# Mutations at the interface between an antibody Fv and a chagasin domain

The surface covered by the starting antibody runs from the target's N-terminal segment onto the neighbouring β-strands, mixing aliphatic side chains with polar and charged ones. The target is a bacterial proteinase inhibitor I42 chagasin domain-containing protein.

Target sequence: MLELNLQETNQIFLGERVTITLKEHGSVGIKSKAITNDESIISYVTSNFEYSNATIPMQPGGDGGHRTYVFKANKSGNTTITTQRIFRGRLEHEHNIDIIVTA

Starting Fv: VH: QVHLQQSGAELMKPGASVKISCKATGYNFTKYYTEWVKQRPGHGLEWLGEIYPSVDLIHYNEKFKGKATFTTDTSSNTAYMQLSSLTSEDSAVYYCSRKFTVNYGSYWGQGTSVTVSS VL: DIVMTQATPSIPVTPGESVSISCRSNKSLVDVNGFNELYWFLQRPGQSPRLLIFRASNRASGVPDRFSGSGSGTAFTLRISRVEAADVGIYFCLQYLQRPYTFGAGTKLELK

The predicted pose of the binder on its target:
Amino acid sequence: MLELNLQETNQIFLGERVTITLKEHGSVGIKSKAITNDESIISYVTSNFEYSNATIPMQPGGDGGHRTYVFKANKSGNTTITTQRIFRGRLEHEHNIDIIVTA
Amino acid sequence: QVHLQQSGAELMKPGASVKISCKATGYNFTKYYTEWVKQRPGHGLEWLGEIYPSVDLIHYNEKFKGKATFTTDTSSNTAYMQLSSLTSEDSAVYYCSRKFTVNYGSYWGQGTSVTVSS
Amino acid sequence: DIVMTQATPSIPVTPGESVSISCRSNKSLVDVNGFNELYWFLQRPGQSPRLLIFRASNRASGVPDRFSGSGSGTAFTLRISRVEAADVGIYFCLQYLQRPYTFGAGTKLELK
């Protein structure tokens, strides 16, 4: 599965699964969201959290890592996926990723 | 324009360490994986691993874990690879590249030659 | 680790000929979506690798249509019709299915 481009319009094939990887750090209050704006064109499949690959969470505050979101292209069309960085329950940053699904 | 500029050739002694730089221009490198690749004459290309700075992600090829260490400096848009405990087997050309996204852009640095004298 | 094999280390060619370069894996490269995660690169003398073919059969941007890729599963072929002098170099296949990502040893295309 390939990562989406955050700086360019993404052209992906119908039926393709793609990823977005976002930072999380629960003890610091950093959480993420990745939200499709048209489930009929591209749908959320799953997400998984992994601790930083250099660490096992052995120490207080060492729970930082990343969440990988998986989406599936279901129908030809244009839409966006909105990513969010949430700090202690407040939206800190939002970014729209442009998606074009083609057959 | 996306461009990856690597540091110059290195002549090293066995047992030393070396740090290779890879400066990205034309994009925010923290939003992409940067990969490192080793090329020795007669041994082809070997993937050393990848780093994704904005999400604190590093994957090493297990064969090179402990040999290669990846770091970044986000203020200078630069990735680094350090090779430790150099031997003649570390003599190679080392490339950085921006990992493919769904747009399949292929961007490689010009390579850095490391020569370890025996 | 997935082992990538390019059985032919060198192929001599004359400009205008057609040539095929083989690549095999010890494991299927088909992902969960049915795509073959097999990639072809060209490294010209003194240059960095350049992507030619992605996902077994798709030409990268700016790659002439005389380059074509085929195959599925464990056996793949890069075909070059009407070889030009600029096609001289080493051709690598790469699997991008699972870490560690692995390359074939390369097939050198040389002028006769």

All structures and binding effects are model predictions, and experiments might show otherwise. Each design is compared with the parent sequence, the best one so far. Numbering is sequential along each chain and follows no antibody scheme. Binder residues are labelled VH or VL, and unlabelled residues belong to the target.

## VL F35Y

VL Phe35, in CDR-L1, rests against target Glu16, and F35Y adds a hydroxyl to its ring. Predicted affinity for the variant falls sharply. No reliable binding mode emerges, so it is only an inference that the hydroxyl is hard to accommodate here.

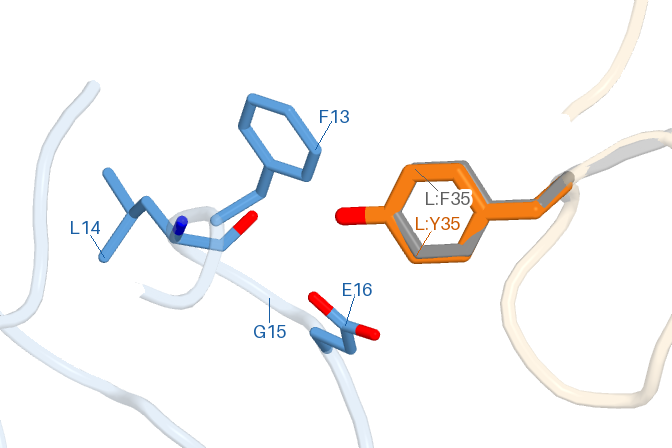
VL F35Y overlaid on the parent pose near Gly15 and Glu16, with the old side chain gray, the new one orange and target residues blue. The close-ups each come from a single predicted structure, whose polar contacts are dashed; the discussion ignores those that don't recur across predictions.

## VH T101S/VL Y96L

VH Thr101 in CDR-H3 contacts Asn5, while VL Tyr96 in CDR-L3 lies against Leu2. Next to the parent sequence, the T101S/Y96L variant is predicted to bind far worse. Its placement is uncertain. Both side chains shrink, which may loosen packing along the N-terminal segment, but their effects cannot be separated.

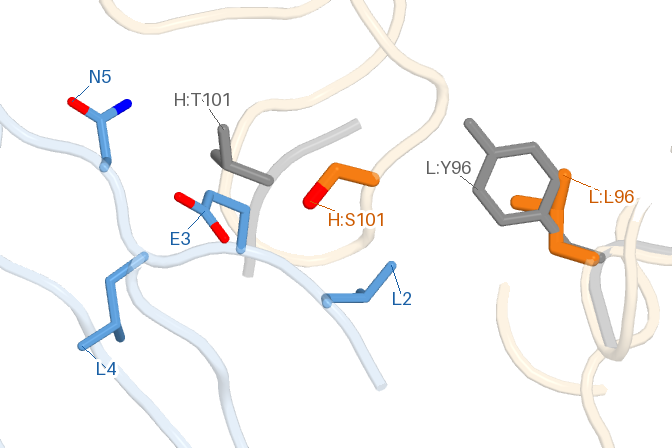
VH T101S/VL Y96L overlaid on the parent pose beside Leu2 to Asn5.

## VH N103K

VH Asn103 in CDR-H3 hydrogen-bonds to Glu8 and the backbone of Thr9. Judged against the parent sequence, N103K confers greatly diminished binding in the model. The complex is poorly defined. Although lysine complements the charge of Glu8, it probably cannot reproduce an amide's hydrogen-bond geometry.

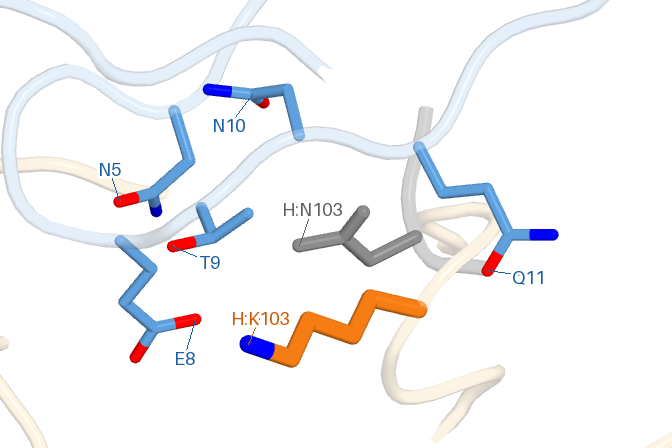
VH N103K with target Asn5, Glu8 and Thr9.

## VH F100E/V102K

In CDR-H3, VH Phe100 only grazes Leu2. VH Val102 sits among Leu2, Leu4, Asn10, Ile12 and Val18 and pairs its backbone with that of Glu3. What F100E/V102K produces is much weaker predicted binding, with no settled orientation. Burying lysine in a largely nonpolar site is a plausible cost, though the glutamate may also contribute.

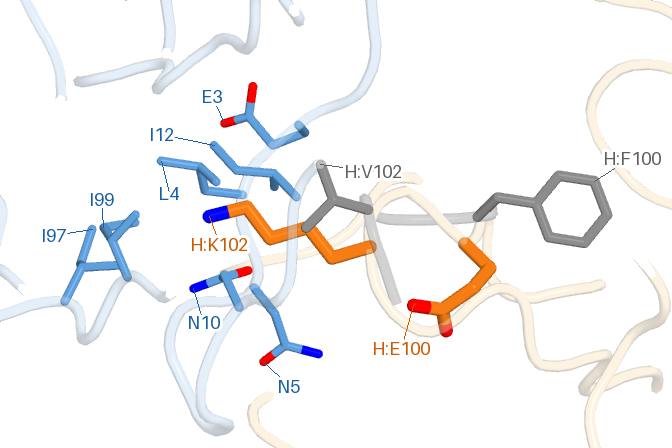
VH F100E/V102K overlaid on the parent pose near Leu4, Asn10 and Ile12.

## VH Y27H

VH Tyr27 in CDR-H1 makes marginal contact with Gln7. If the binder takes on Y27H, its engagement with the target is expected to be severely impaired. The design cannot be placed reliably, and so slight a contact does not explain the loss.

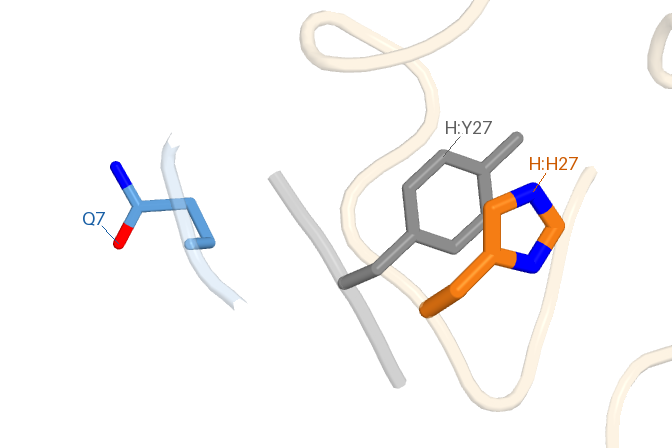
VH Y27H beside target Gln7.

## VH N103F

This mutation puts an aromatic ring in place of VH Asn103, the partner of Glu8 and the Thr9 backbone. N103F leaves the Fv a far weaker predicted binder, without a dependable docking geometry. Phenylalanine is bulky and its side chain cannot make these hydrogen bonds, so, like lysine, it seems a poor substitute for an amide.

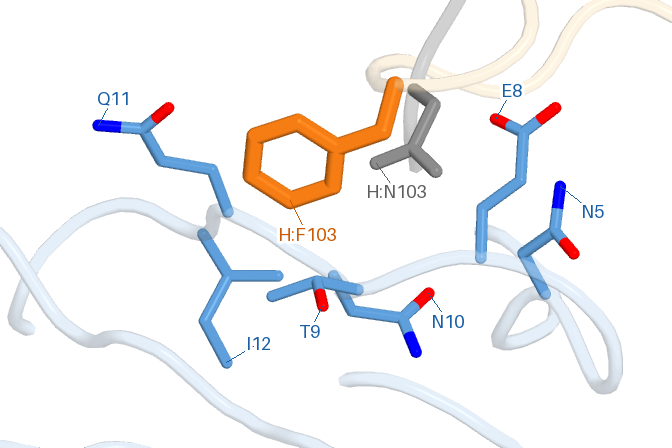
VH N103F overlaid on the parent pose near Glu8, Thr9 and Asn10.

## VH D56N

VH Asp56 in CDR-H2 lies against Lys23 and forms a salt bridge with it. Predicted affinity for the D56N variant drops steeply, and its contacts cannot be assigned. Because asparagine keeps roughly the shape of aspartate, the missing charge is the likely cause.

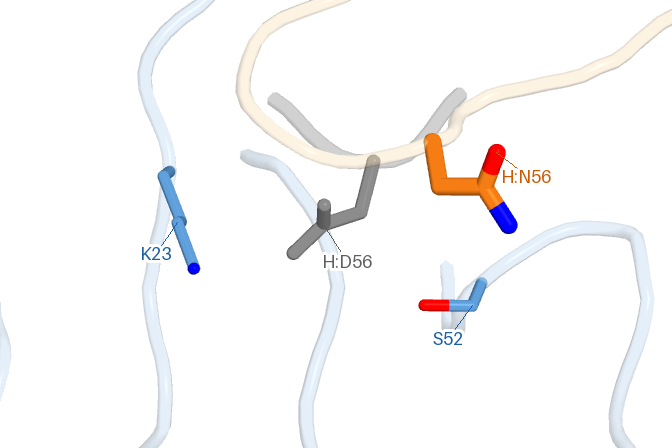
VH D56N overlaid on the parent pose with Lys23 and Ser52.

## VH Y27D

Y27D replaces VH Tyr27, at the edge of contact with Gln7, with a short acid. Next to the parent sequence, this variant binds far worse in the prediction and has no clear binding mode. Since histidine also fares badly, the tyrosine may support the conformation of CDR-H1.

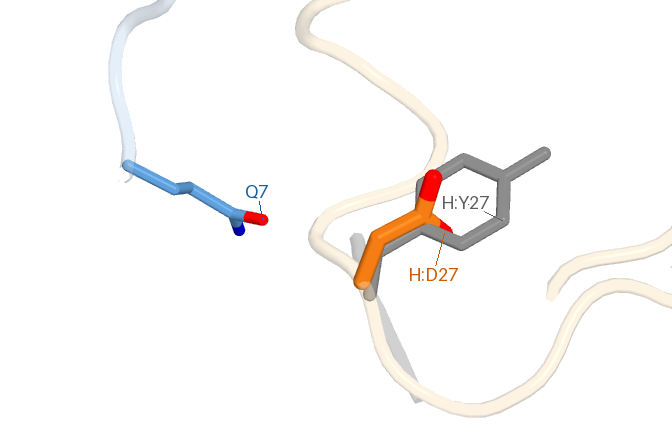
VH Y27D overlaid on the parent pose beside Gln7.

## VH F100L/V102A/VL N33D

Two mutations shrink VH Phe100, which skims Leu2, and VH Val102, in the site around Leu4 and Ile12. The third places a charge at VL Asn33 in CDR-L1, which touches Glu16 and hydrogen-bonds to Arg17. Judged against the parent sequence, F100L/V102A/N33D confers improved predicted binding, and all three mutations are carried forward.

VL Asp33 forms salt bridges with Arg17 and Lys72 and bonds to the Arg17 backbone. VH Ala102 retains contact with Leu4 and Asn10 and makes backbone hydrogen bonds to both Glu3 and Gln11, while VH Leu100 stays peripheral. Elsewhere, VH Thr101 gains a hydrogen bond to Asn5 and VH Tyr104 one to Glu16, but VH Asn103 releases Thr9 and VH Tyr52 leaves Thr21. Charge pairing and a closer backbone fit may both help, although this design isolates neither.

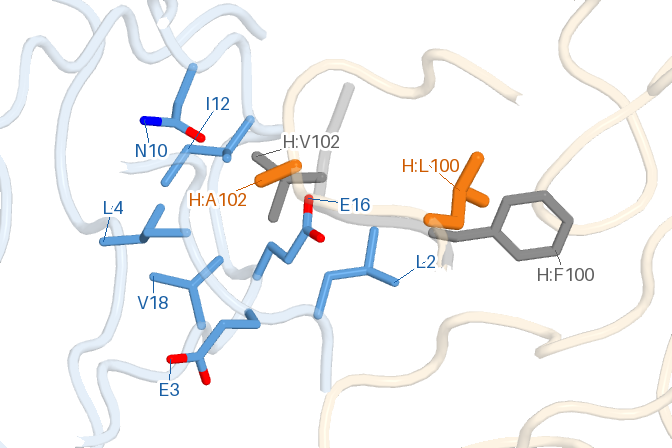
VH F100L/V102A with target Leu2, Glu3, Leu4, Asn10 and Ile12.

## VH Y104F

VH Tyr104 in CDR-H3 now contacts Leu2 and Phe13 and hydrogen-bonds to Glu16. What Y104F produces is weaker modelled binding. The ring keeps its nonpolar contacts, but the Glu16 bond disappears, as does the backbone bond between VH Ala102 and Gln11. The hydroxyl thus appears to help position the loop.

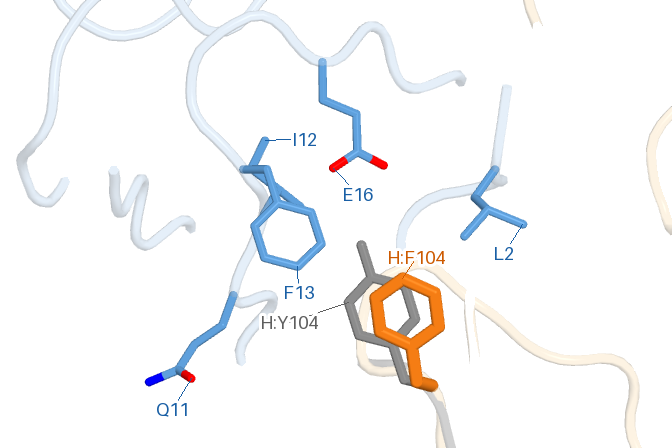
VH Y104F with target Leu2, Gln11, Phe13 and Glu16.

## VH K31Y

VH Lys31 in CDR-H1 leans on Leu6. K31Y leaves the Fv a stronger predicted binder, and this design becomes the parent sequence. The tyrosine covers both Leu6 and Gln7, suggesting that a broad ring suits this loop better than a flexible, charged chain. New hydrogen bonds join the VH Asn28 backbone to Gln7 and VH Tyr52 to Glu3, while VH Tyr32 loses its bond to Gln7 and VH Val55 its contact with His66.

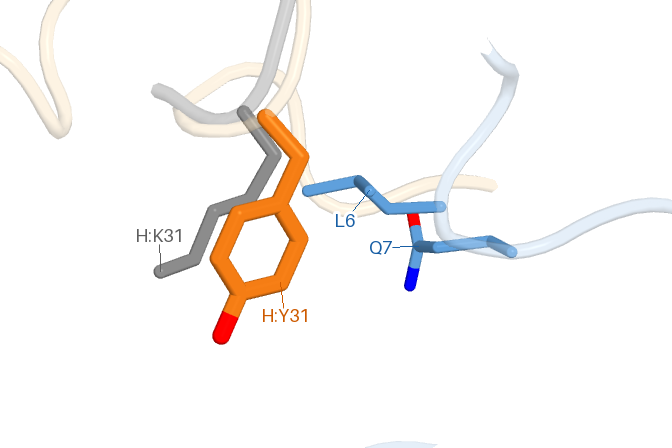
VH K31Y beside target Leu6 and Gln7.

## VL D33N

VL Asp33 holds Arg17 through a salt bridge and a hydrogen bond to its backbone, and D33N restores the starting amide. The reversion makes the Fv a much weaker binder in the model. VL Asn33 still touches Arg17 but makes neither bond, and VH Ala102 loses its link to Gln11. This single mutation supports the inference that the negative charge matters in its own right.

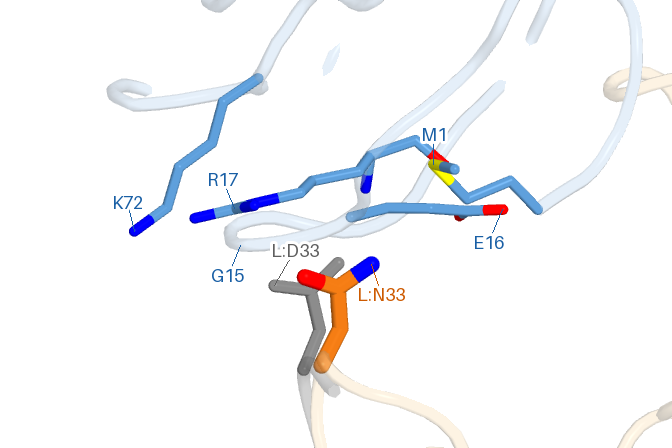
VL D33N with target Glu16, Arg17 and Lys72.

## VH Y52F/S54D

In CDR-H2, VH Tyr52 hydrogen-bonds to Glu3, and VH Ser54 scarcely reaches Lys23. Predicted affinity for the Y52F/S54D variant goes up, and both mutations enter the parent sequence. VH Phe52 lies against Thr21, and VH Asp54 forms a salt bridge with Arg85. VH Tyr31 also reaches His95 and VH Val55 regains His66, whereas VH Tyr32 parts from Gln7 and VH Tyr104 from Phe13. The new charge pair is an attractive explanation, but the repacked ring may share the credit.

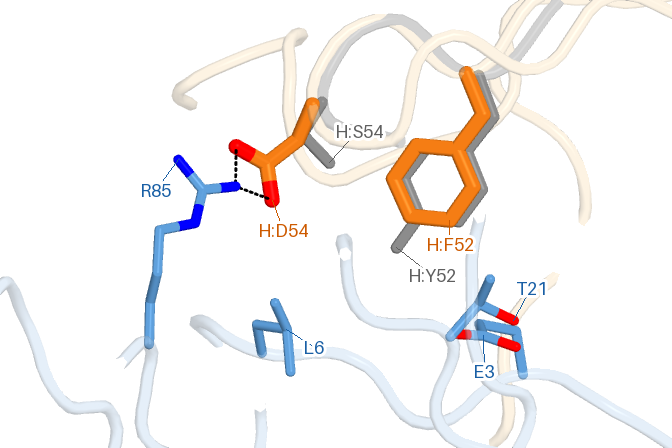
VH Y52F/S54D with target Glu3, Thr21 and Arg85.

## VH T101N/VL R55H

VH Thr101 hydrogen-bonds to Asn5, and VL Arg55 in CDR-L2 forms a salt bridge with Glu16. Next to the parent sequence, the T101N/R55H variant is expected to bind far worse. No trustworthy complex is obtained. A shorter, mostly neutral histidine probably forfeits the salt bridge, and asparagine may fit less well against Asn5.

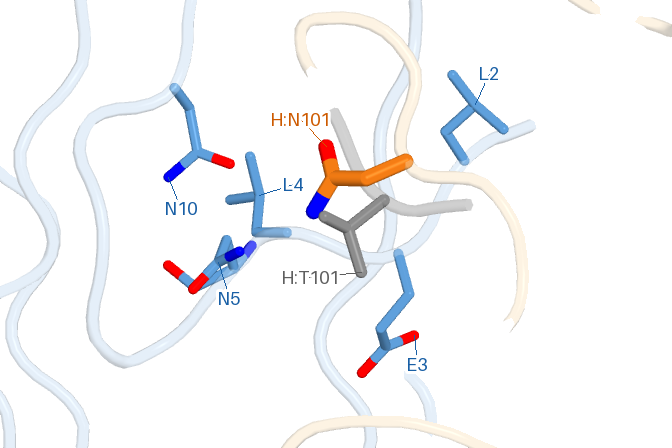
VH T101N overlaid on the parent pose near Leu4, Asn5 and Asn10.

## VH D54E/R98Y/VL D31V

VH Asp54 pairs with Arg85, and VH Arg98 in CDR-H3 with Glu8, while VL Asp31 in CDR-L1 has no persistent target contact. Judged against the parent sequence, D54E/R98Y/D31V greatly diminishes computed binding. VH Glu54 keeps its salt bridge, VH Tyr98 hydrogen-bonds to Asn5, and VL Val31 still lacks a partner. Contacts appear elsewhere with Met1, Glu3 and Arg17, but VH Tyr31 loses Gln7. The broken Glu8 salt bridge may be the main cost, although the other mutations cannot be excluded.

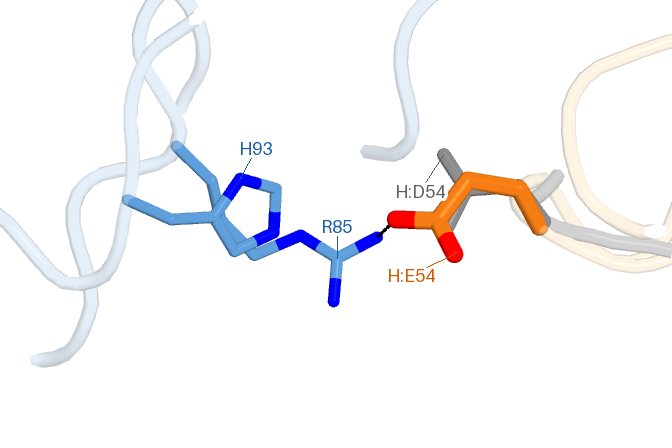
VH D54E with target Arg85 and His93.

## VH T101Q/VL E37Q/R55I

These mutations alter VH Thr101, bonded to Asn5, VL Glu37 in CDR-L1, which brushes Met1, and VL Arg55, paired with Glu16. What T101Q/E37Q/R55I produces is far weaker predicted binding, with the interface unresolved. Isoleucine cannot form the salt bridge, and glutamine may be too long beside Asn5. Because VH Thr101 and VL Arg55 again change together, their individual importance is unknown.

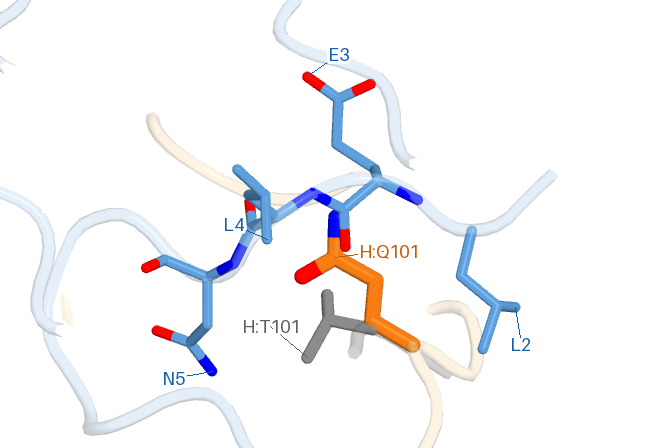
VH T101Q overlaid on the parent pose beside Leu2 to Asn5.

## VH A102T/N103Q

VH Ala102 touches Leu4 and Asn10 and bonds to the backbones of Glu3 and Gln11, while VH Asn103 bonds to Glu8. If the binder takes on A102T/N103Q, its predicted engagement is roughly preserved, and the parent sequence is retained.

VH Thr102 keeps the backbone pairing, reaches Leu2 and Ile12, and hydrogen-bonds to Asn10. VH Gln103 maintains the Glu8 bond and touches Asn5, suggesting that an amide can serve where lysine and phenylalanine do not. The gains may be offset nearby, as VH Tyr104 trades its Glu16 bond for one to the Gln11 backbone and VL Phe35 loses Gly15.

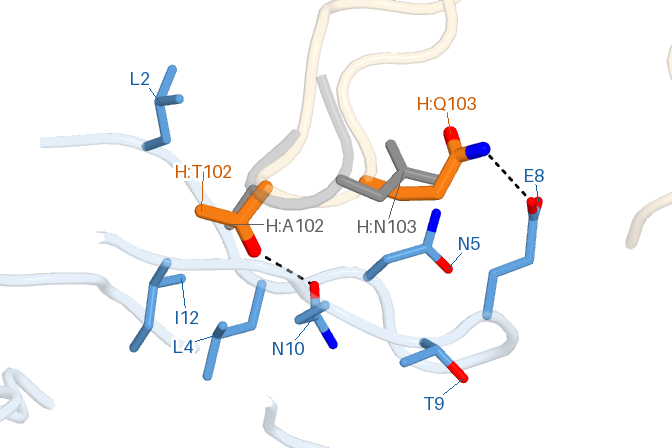
VH A102T/N103Q with target Leu4, Asn5, Glu8, Asn10 and Ile12.

## VH D54N/D56S/VL Y39E

VH Asp54 and VH Asp56 pair with Arg85 and Lys23, respectively, and VL Tyr39 in CDR-L1 lightly contacts Leu2. D54N/D56S/Y39E leaves the Fv a far weaker predicted binder, with no well-defined position on the target. Neutralizing both acids is a likely cause, consistent with D56N alone, though a new charge near Leu2 could add to the penalty.

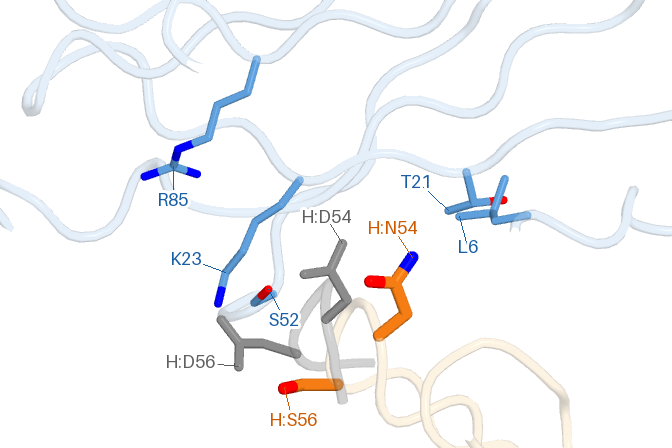
VH D54N/D56S overlaid on the parent pose near Lys23 and Arg85.

## What the target asks of a binder

The best design overall carries VH K31Y/Y52F/S54D/F100L/V102A and VL N33D. It is predicted to bind far better than the starting Fv, through a confidently modelled interface.

Final Fv: VH: QVHLQQSGAELMKPGASVKISCKATGYNFTYYYTEWVKQRPGHGLEWLGEIFPDVDLIHYNEKFKGKATFTTDTSSNTAYMQLSSLTSEDSAVYYCSRKLTANYGSYWGQGTSVTVSS VL: DIVMTQATPSIPVTPGESVSISCRSNKSLVDVDGFNELYWFLQRPGQSPRLLIFRASNRASGVPDRFSGSGSGTAFTLRISRVEAADVGIYFCLQYLQRPYTFGAGTKLELK

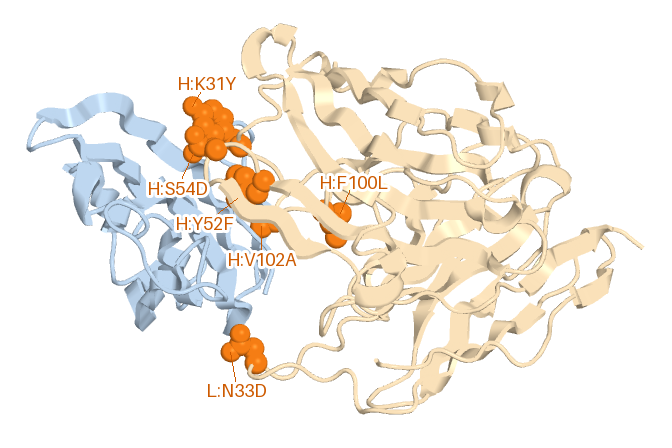
The final complex, with the target pale blue, the binder pale orange and side chains that differ from the start as orange spheres.

The predictions favor a CDR-H3 that pairs its backbone with Glu3 and Gln11, using a compact residue such as alanine or threonine at VH 102. Beside it they favor an amide at VH 103 for Glu8 and a tyrosine at VH 104, whose ring meets Leu2 and whose hydroxyl can reach Glu16. Tyrosine at VH 31 suits Leu6 and Gln7, and phenylalanine at VL 35 suits Gly15 and Glu16. The best design also holds Asn5 with VH Tyr32 and VH Thr101, and covers the strand surface around Thr21 and His66 with nonpolar residues at VH 52, 55 and 57.

Around these contacts, the predictions favor complementary charges. The clearest cases are aspartates at VL 33 for Arg17 and at VH 56 for Lys23. An acid at VH 54 for Arg85, and arginines at VH 98 for Glu8 and VL 55 for Glu16, are supported only by combined mutations. The changes to avoid, on this computed evidence, are neutralizing these pairs, placing lysine or phenylalanine at VH 103, adding a hydroxyl at VL 35 and probably burying a charge at VH 102. VH Tyr27 is also best retained, despite its slight contact with the target.